The binder covers a surface of the bacterial divalent ion tolerance protein CutA1 that spans helices, strands and loops, with many glutamates among a few aromatic side chains. This binder is a nanobody of 120 residues. Every structure and outcome here is computed, and none comes from a measurement.

Target sequence: MVVLTTTDSEDVAAELASGLVAAGLAACVQIGGPVRSLYRWEGEVKDEREWQLWIKTTYERLPEVNRHIEREHPYEVPEVLALPVLAGSEAYLDWVSEQTAR

Starting nanobody: EVQLAESGGGLVEPGGSLRLSCAASGRNIKWIDMGWGRQAPGKQRELVATITYDGNTNYVDSVKGRFTISRDNAKNTVYLQMNSLKPEDTAVYYCNARILINRAGSFNSWGQGTQVTVSS

The predicted pose of the binder on its target:
Amino acid sequence: MVVLTTTDSEDVAAELASGLVAAGLAACVQIGGPVRSLYRWEGEVKDEREWQLWIKTTYERLPEVNRHIEREHPYEVPEVLALPVLAGSEAYLDWVSEQTAR
Amino acid sequence: EVQLAESGGGLVEPGGSLRLSCAASGRNIKWIDMGWGRQAPGKQRELVATITYDGNTNYVDSVKGRFTISRDNAKNTVYLQMNSLKPEDTAVYYCNARILINRAGSFNSWGQGTQVTVSS
């Protein structure tokens, strides 16, 4: 599984990533950015900088990843999207499972 | 969602001191701007002290120099030290968290309140 979330602060992104890895909830978190995010809010189109987190984890750990983000993310309704991995190298996927095993 | 639980209120004589505590749960307050508001009988609730996530404080004029807001992120707790209390400080005091919904919106979350009564 890859879980995507975003923040408006590189420091927040770094803290979230560190917490997920330290808790064994993610094997790896890549921080990308800055990116430009365009979205409509209250009738206006906003254009803001964000940092993306690419969280490498397993389906089994997904509920705990979600709870961690809910607790630690500064937003009440953060962007959190879970994407299934269609295919990957067996060794890499095994490593992800090992690093997130209880 | 955040739950806020205030404590430390009570009856105190004019000139006295109280320390209010606000224990937060459900969310880490590390990145959240916090505050204290109060509501006297028959009046609207007003924010009296705020502290940003990075420690910057602001106070309304009526409490400047007498009240001090602080935070202890390790304990997920915010404090209000109230010194030189006056009868006009009598109110229910509420802990506040300014919750960002997402990049564009916010709302205030309030606790249940703790009564502070200043009387002779």
């Amino acid at each position: 599984m890859v879980v995507l979330t975003t923040t408006d602060s590189e420091d927040v992104a770094a803290e979230l990533a560190s917490g997920l890895v330290a808790a064994g909830l993610a094997a790896c978190v890549q921080i990308g950015g800055p990116v430009r995010s365009l979205y409509r809010w209250e009738g206006e189109v906003k254009d803001e900088r964000e940092w993306q987190l690419w969280i490498k984890t397993t389906y089994e750990r997904l509920p705990e990843v979600n709870r961690h983000i809910e607790r630690e993310h500064p937003y009440e309704v953060p962007e959190v999207l879970a994407l299934p991995v269609l295919a990957g190298s067996e060794a890499y996927l095994d490593w992800v499972s090992e690093q997130t095993a209880r | 969602e955040v739950q806020l639980a205030e404590s430390g209120g009570g009856l105190v004589e004019p000139g006295g001191s109280l320390r209010l505590s606000c224990a937060a749960s459900g969310r880490n307050i590390k990145w959240i701007d916090m505050g204290w508001g109060r509501q006297a009988p028959g009046k609207q609730r007003e924010l009296v002290a705020t502290i940003t996530y990075d420690g910057n404080t602001n106070y309304v004029d009526s409490v400047k120099g007498r009240f001090t807001i602080s935070r202890d992120n390790a304990k997920n707790t915010v404090y209000l030290q109230m010194n030189s209390l006056k009868p006009e400080d009598t109110a229910v005091y509420y802990c506040n968290a300014r919750i960002l919904i997402n990049r564009a919106g916010s709302f205030n979350s309030w606790g249940q309140g703790t009564q502070v009564t200043v009387s002779s």

Numbering runs sequentially along each chain, without an antibody scheme. The nanobody's CDR1 loop lies against the target's helices and the loop at His73 and Pro74. Its CDR3 follows target Tyr75 through Val77 and reaches the strands. Each trial is made from the best design so far, called the parent sequence, and compared with it.

Does the variant with Gly105 to Glu, in CDR3, bind better or worse than the parent sequence?

Prediction: Neither; it is about the same, and the parent sequence stays. Glycine only grazes target Trp41, whereas glutamate rests against it, but the added contact brings no clear benefit.

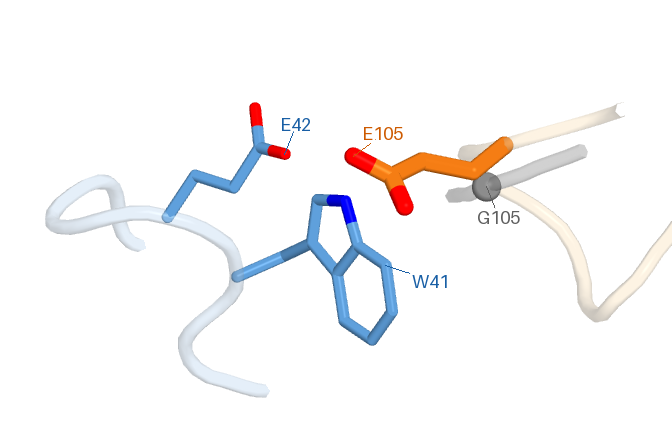
Gly105 to Glu, with the old side chain in gray, the new one in orange, and target Trp41 and Glu42 in blue. The close-ups each come from a single predicted structure, whose polar contacts are dashed; the discussion ignores those that don't recur across predictions.

Does the variant with Arg103 to Ile, in CDR3, outperform the parent sequence?

Prediction: No, it underperforms and is set aside. Arginine forms salt bridges with target Glu48 and Glu50, hydrogen-bonds to the Arg49 backbone and lies against Tyr39 and Tyr75. The variant cannot be placed reliably, but a short hydrocarbon has no way to supply those polar bonds.

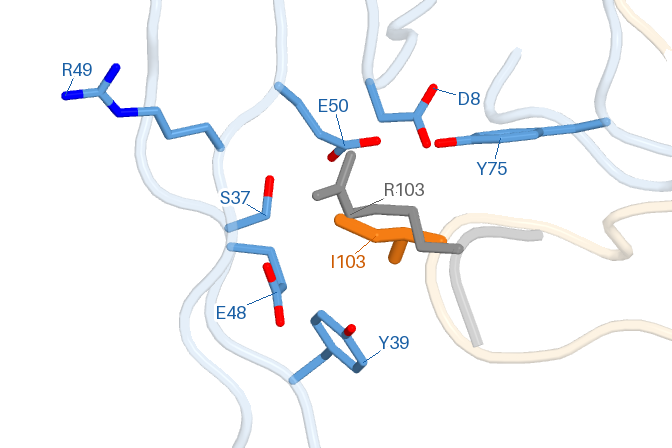
Arg103 to Ile, with target Tyr39, Glu48, Arg49, Glu50 and Tyr75.

Does the nanobody gain or lose affinity with Gly26 to Tyr in CDR1 plus Leu100 to Val in CDR3?

Prediction: It is expected to lose affinity, and both are dropped. In the parent sequence, Gly26 brushes target Arg71, while Leu100 touches Tyr75 and pairs its backbone with that of Glu76. No dependable structure emerges for the variant, and neither replacement can be blamed separately.

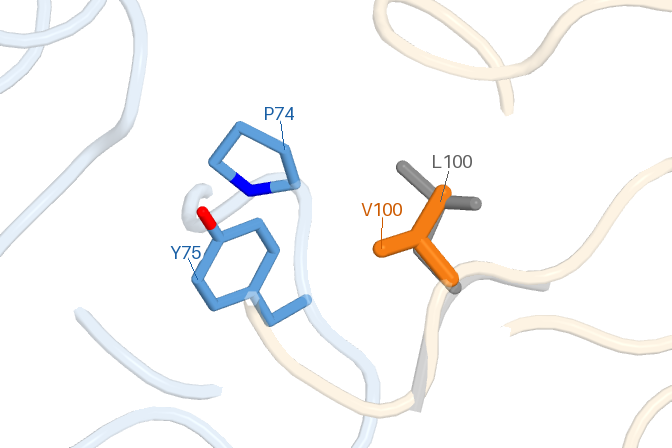
Leu100 to Val, with target Pro74 and Tyr75.

Does Phe107 to Tyr, in CDR3, improve binding?

Prediction: Yes, modelled binding improves, and Tyr107 joins the parent sequence. The ring still sits against target Glu76 and now hydrogen-bonds to it. A hydroxyl suits a carboxylate, and this bond seems to outweigh the accompanying loss of the salt bridge from binder Arg27 to Glu76.

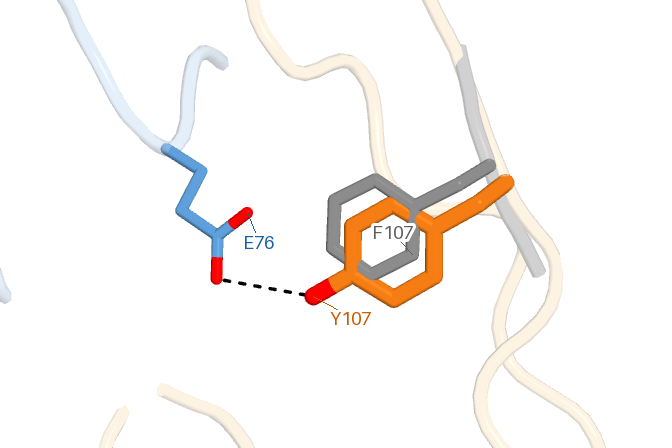
Phe107 to Tyr, with target Glu76.

Is binding up, down or flat after Tyr107 to Asn?

Prediction: Far down, so Tyr107 stays. The variant has no reliable binding arrangement. Asparagine can donate hydrogen bonds too, but it probably lacks the reach and broad face with which tyrosine meets target Glu76.

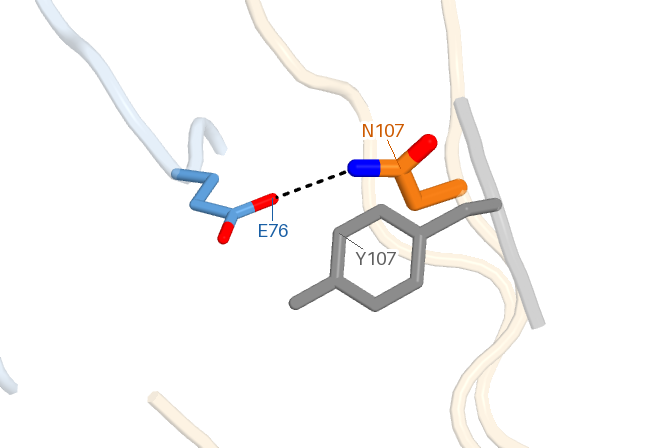
Tyr107 to Asn, with target Glu76.

Would Arg103 to Leu together with Tyr107 to Asn be an improvement?

Prediction: No, a large step backward, and neither is kept. The pair removes the side chains that bond to target Glu48, Glu50 and Glu76, and the resulting complex is uncertain. Asn107 alone already does great harm, so leucine's share is unknown.

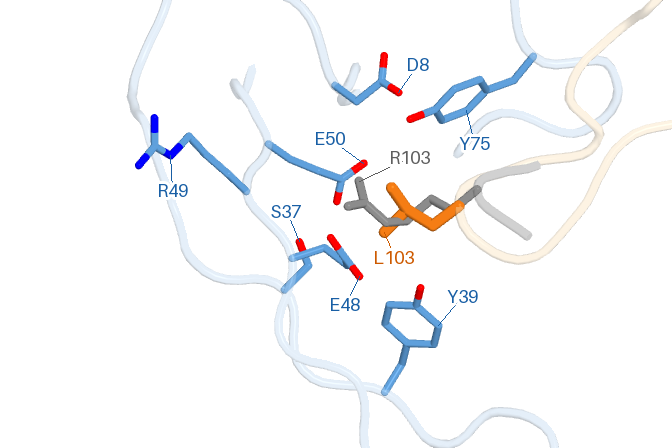
Arg103 to Leu, with target Tyr39, Glu48, Glu50 and Tyr75.

With Asn28 to Arg in CDR1, does the nanobody bind better or worse?

Prediction: Worse; computed binding drops, and Asn28 remains. The backbone hydrogen bond to target Arg71 survives, as does contact with Glu72, but the hydrogen bond to Glu72 goes. The new arginine also brings its positive charge close to Arg71, making repulsion a likely cause.

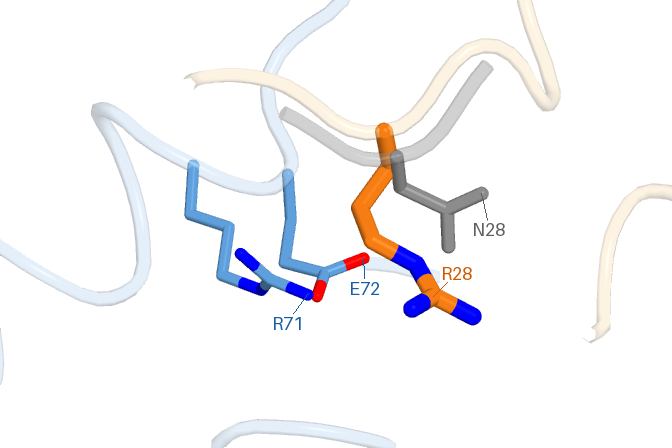
Asn28 to Arg, with target Arg71 and Glu72.

Is it fair to say that Ala104 to His, in CDR3, outperforms the parent sequence?

Prediction: Yes, it does, and His104 is carried forward. Alanine touches only target Trp41. Histidine keeps that contact, reaches Tyr39 and Lys46, and hydrogen-bonds to Tyr39. Its polar ring appears to suit this aromatic patch, even though binder Arg103 gives up its packing against Tyr39 and Glu50.

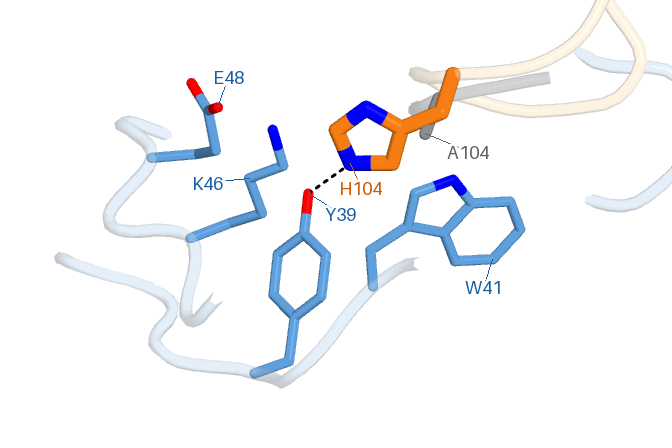
Ala104 to His, with target Tyr39, Trp41 and Lys46.

Is affinity gained or lost with Leu100 to Ala?

Prediction: Neither; expected affinity is about unchanged, and Leu100 stays. Alanine preserves the contact with target Tyr75 and the backbone bond to Glu76, suggesting that leucine's extra bulk adds little. Binder Arg103 loses its salt bridge to Glu50 without evident cost.

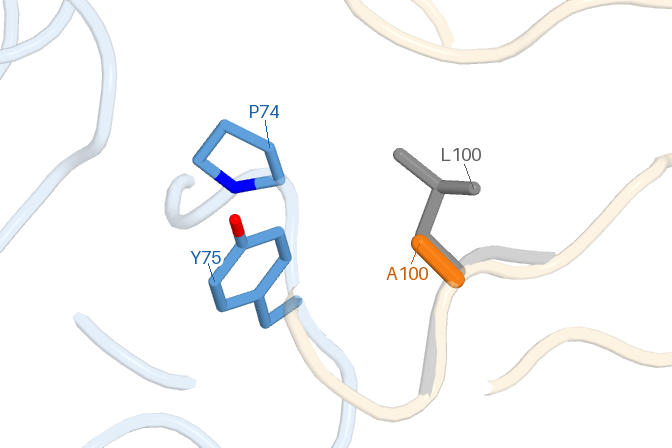
Leu100 to Ala, with target Pro74 and Tyr75.

Does combining Asn102 to Ser with His104 to Asp, both in CDR3, improve binding?

Prediction: No, modelled binding worsens, and both are discarded. Residue 102 only skims the target in either form. Aspartate keeps the hydrogen bond to target Tyr39, still touches Trp41 and forms a salt bridge with Lys46, while binder Arg27 and Arg103 gain contacts. These contacts do not explain the decline. Extra negative charge near an acidic surface might, but neither replacement is tested alone.

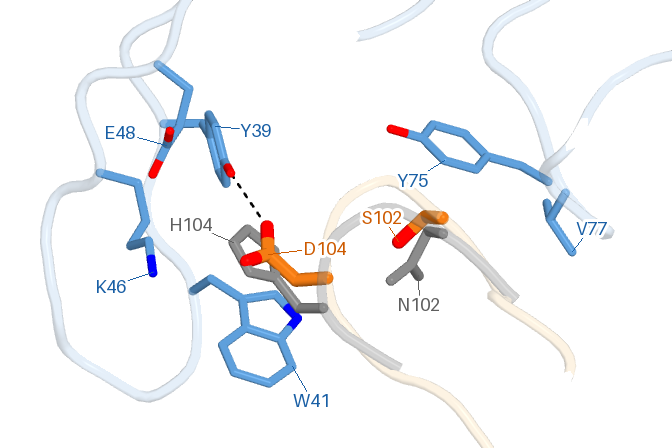
His104 to Asp and Asn102 to Ser, with target Tyr39, Trp41, Lys46, Glu48, Tyr75 and Val77.

After Ile99 to Phe in CDR3, does binding go up, go down or stay flat?

Prediction: Down, so Ile99 is retained. Isoleucine nestles against target Glu76, which phenylalanine hardly touches. The larger, rigid ring probably cannot settle into the same space.

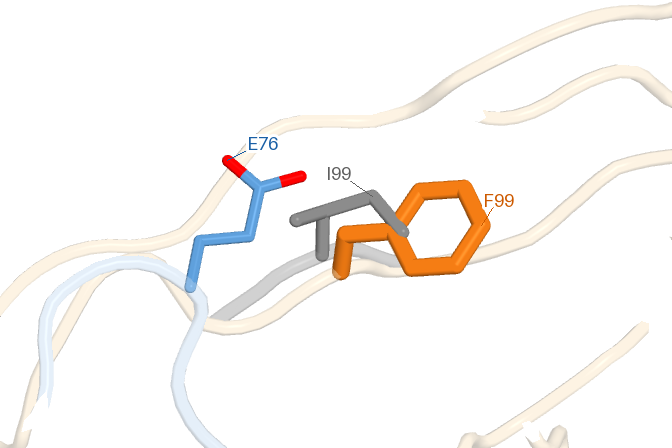
Ile99 to Phe, with target Glu76.

Would Gly26 to Ala plus Lys30 to Arg, both in CDR1, improve on the parent sequence?

Prediction: Yes, an improvement, and both are adopted. Alanine, like glycine, only brushes target Arg71. Arginine keeps lysine's salt bridge to target Glu15 but loses the packing there. The contacts offer no clear explanation, and the credit belongs to the pair.

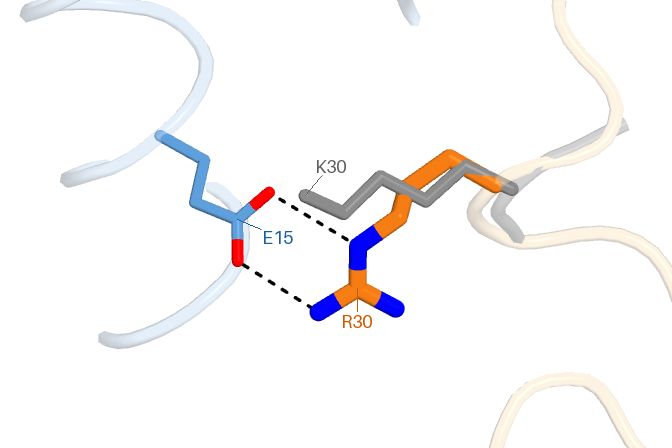
Lys30 to Arg, with target Glu15.

Does a variant carrying Asn28 to Asp and Leu100 to Phe bind better or worse?

Prediction: Much worse; computed binding drops sharply, and the parent sequence stands. Without a trustworthy structure, the reasons are guesses. Aspartate would put a negative charge beside target Glu72, and phenylalanine might crowd Tyr75 and disturb the backbone pairing with Glu76. Either or both could be responsible.

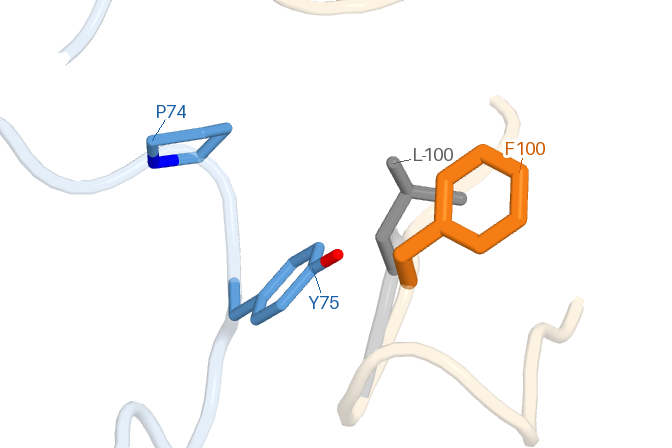
Leu100 to Phe, with target Pro74 and Tyr75.

Does the Asn28 to Thr variant outperform the parent sequence?

Prediction: No, it is on par, and Asn28 stays. Threonine holds the backbone bond to target Arg71 and the contact with Glu72, but makes no hydrogen bond to Glu72. That bond therefore seems dispensable when the side chain is small and neutral.

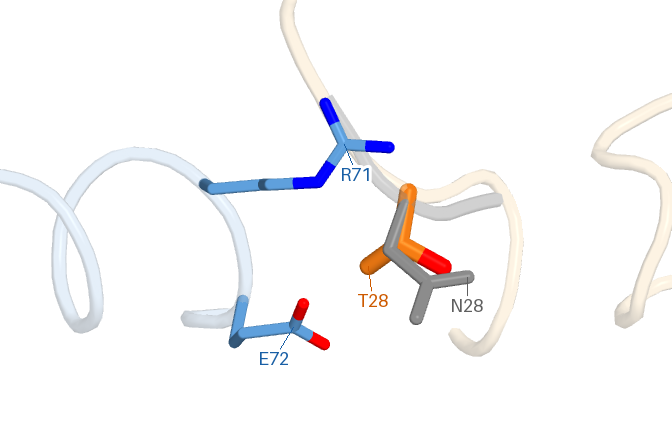
Asn28 to Thr, with target Arg71 and Glu72.

Does the nanobody gain or lose affinity with His104 to Ala?

Prediction: It is expected to lose affinity, so His104 remains. Alanine touches target Trp41 and bonds to it through the backbone, but no longer reaches Tyr39 or Lys46. Binder Arg103 regains contact with Tyr39 and loses its bond to the Arg49 backbone. The reversal supports the value of the histidine ring.

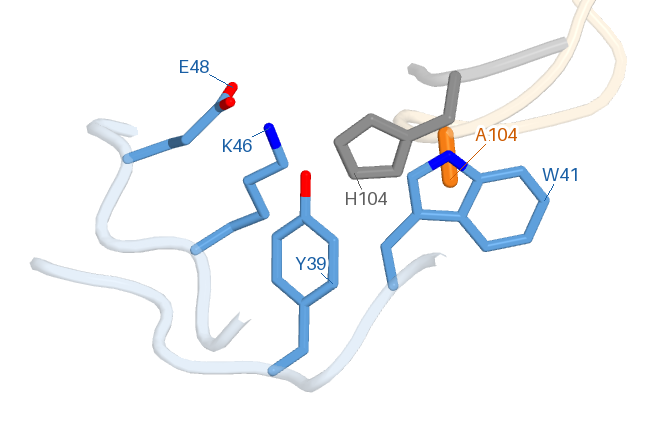
His104 to Ala, with target Tyr39, Trp41 and Lys46.

Does Arg30 to Ile improve binding?

Prediction: No, modelled binding gets worse, and Arg30 is kept. Isoleucine lies against target Glu15 but cannot form a salt bridge, which suggests that charge matters more here than packing.

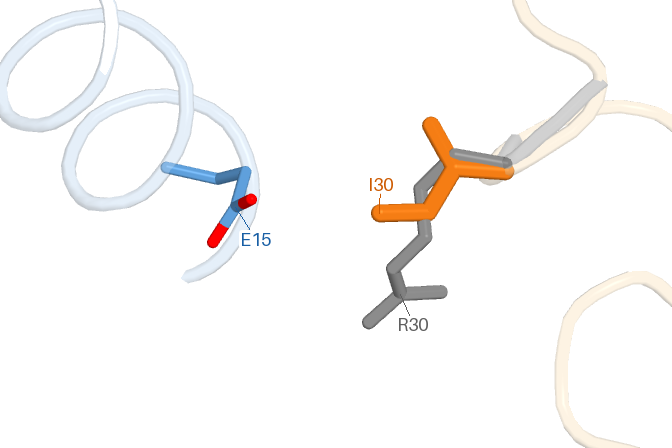
Arg30 to Ile, with target Glu15.

Up, down or flat: where does binding go after Arg103 to Gln?

Prediction: Down, and Arg103 stays. Glutamine still contacts target Glu48 and Tyr75 and makes hydrogen bonds to Tyr39 and Glu50. These neutral bonds apparently cannot make up for losing the Glu48 salt bridge and the bond to the Arg49 backbone.

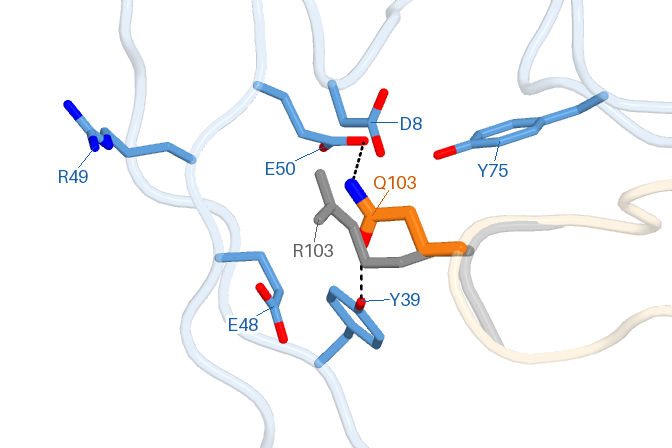
Arg103 to Gln, with target Tyr39, Glu48, Arg49, Glu50 and Tyr75.

Would Arg27 to Leu, in CDR1, be an improvement?

Prediction: No, a large step backward, and it is not kept. Arginine hydrogen-bonds to the backbone of target His73 and Pro74. Leucine has no side-chain donor and merely grazes Glu70 and Arg71, so CDR1 probably loses an anchor.

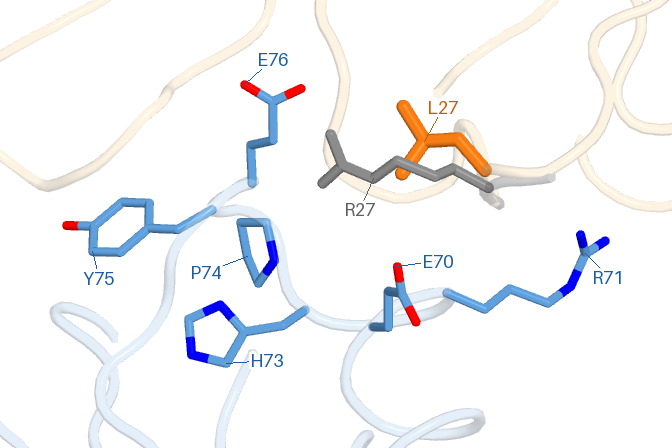
Arg27 to Leu, with target Glu70, Arg71, His73 and Pro74.

The best design overall carries Gly26 to Ala, Lys30 to Arg, Ala104 to His and Phe107 to Tyr. It is predicted to bind far better than the starting nanobody, with a confidently modelled interface.

Final nanobody: EVQLAESGGGLVEPGGSLRLSCAASARNIRWIDMGWGRQAPGKQRELVATITYDGNTNYVDSVKGRFTISRDNAKNTVYLQMNSLKPEDTAVYYCNARILINRHGSYNSWGQGTQVTVSS

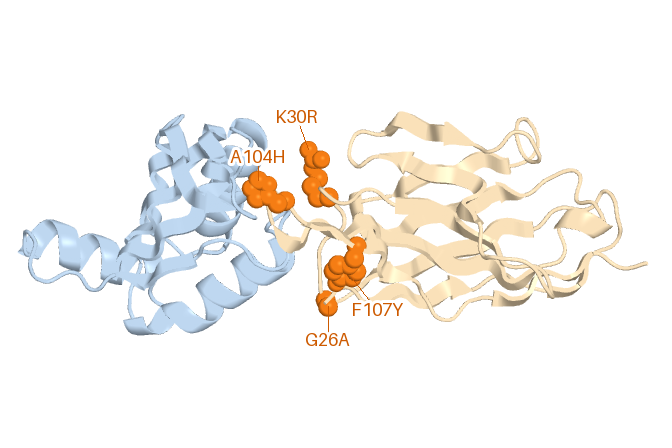
The whole final complex, with the target in pale blue, the binder in pale orange and the side chains that differ from the start as orange spheres.

Against this target, the predictions favor well-placed positive charges and hydrogen-bond donors. In CDR1, that means arginine at 27 for the backbone of target His73 and Pro74, a positive side chain at 30 for Glu15, and a small neutral polar one at 28. In CDR3, they favor arginine at 103 for target Glu48, histidine at 104 for Tyr39 and Trp41, and tyrosine at 107 for Glu76. Binder Trp31 and Ile99 supply packing, while residues 100 and 101 pair with the target's backbone, although Trp31 and Ile101 are never varied. Either leucine or alanine serves at 100.

The predictions argue against uncharged replacements at binder positions 27, 30 and 103, a short side chain at 107, a bulky ring at 99, and a positive charge at 28 beside target Arg71. Added contact alone is not enough: the favored side chains match their partners in charge, reach and hydrogen bonding.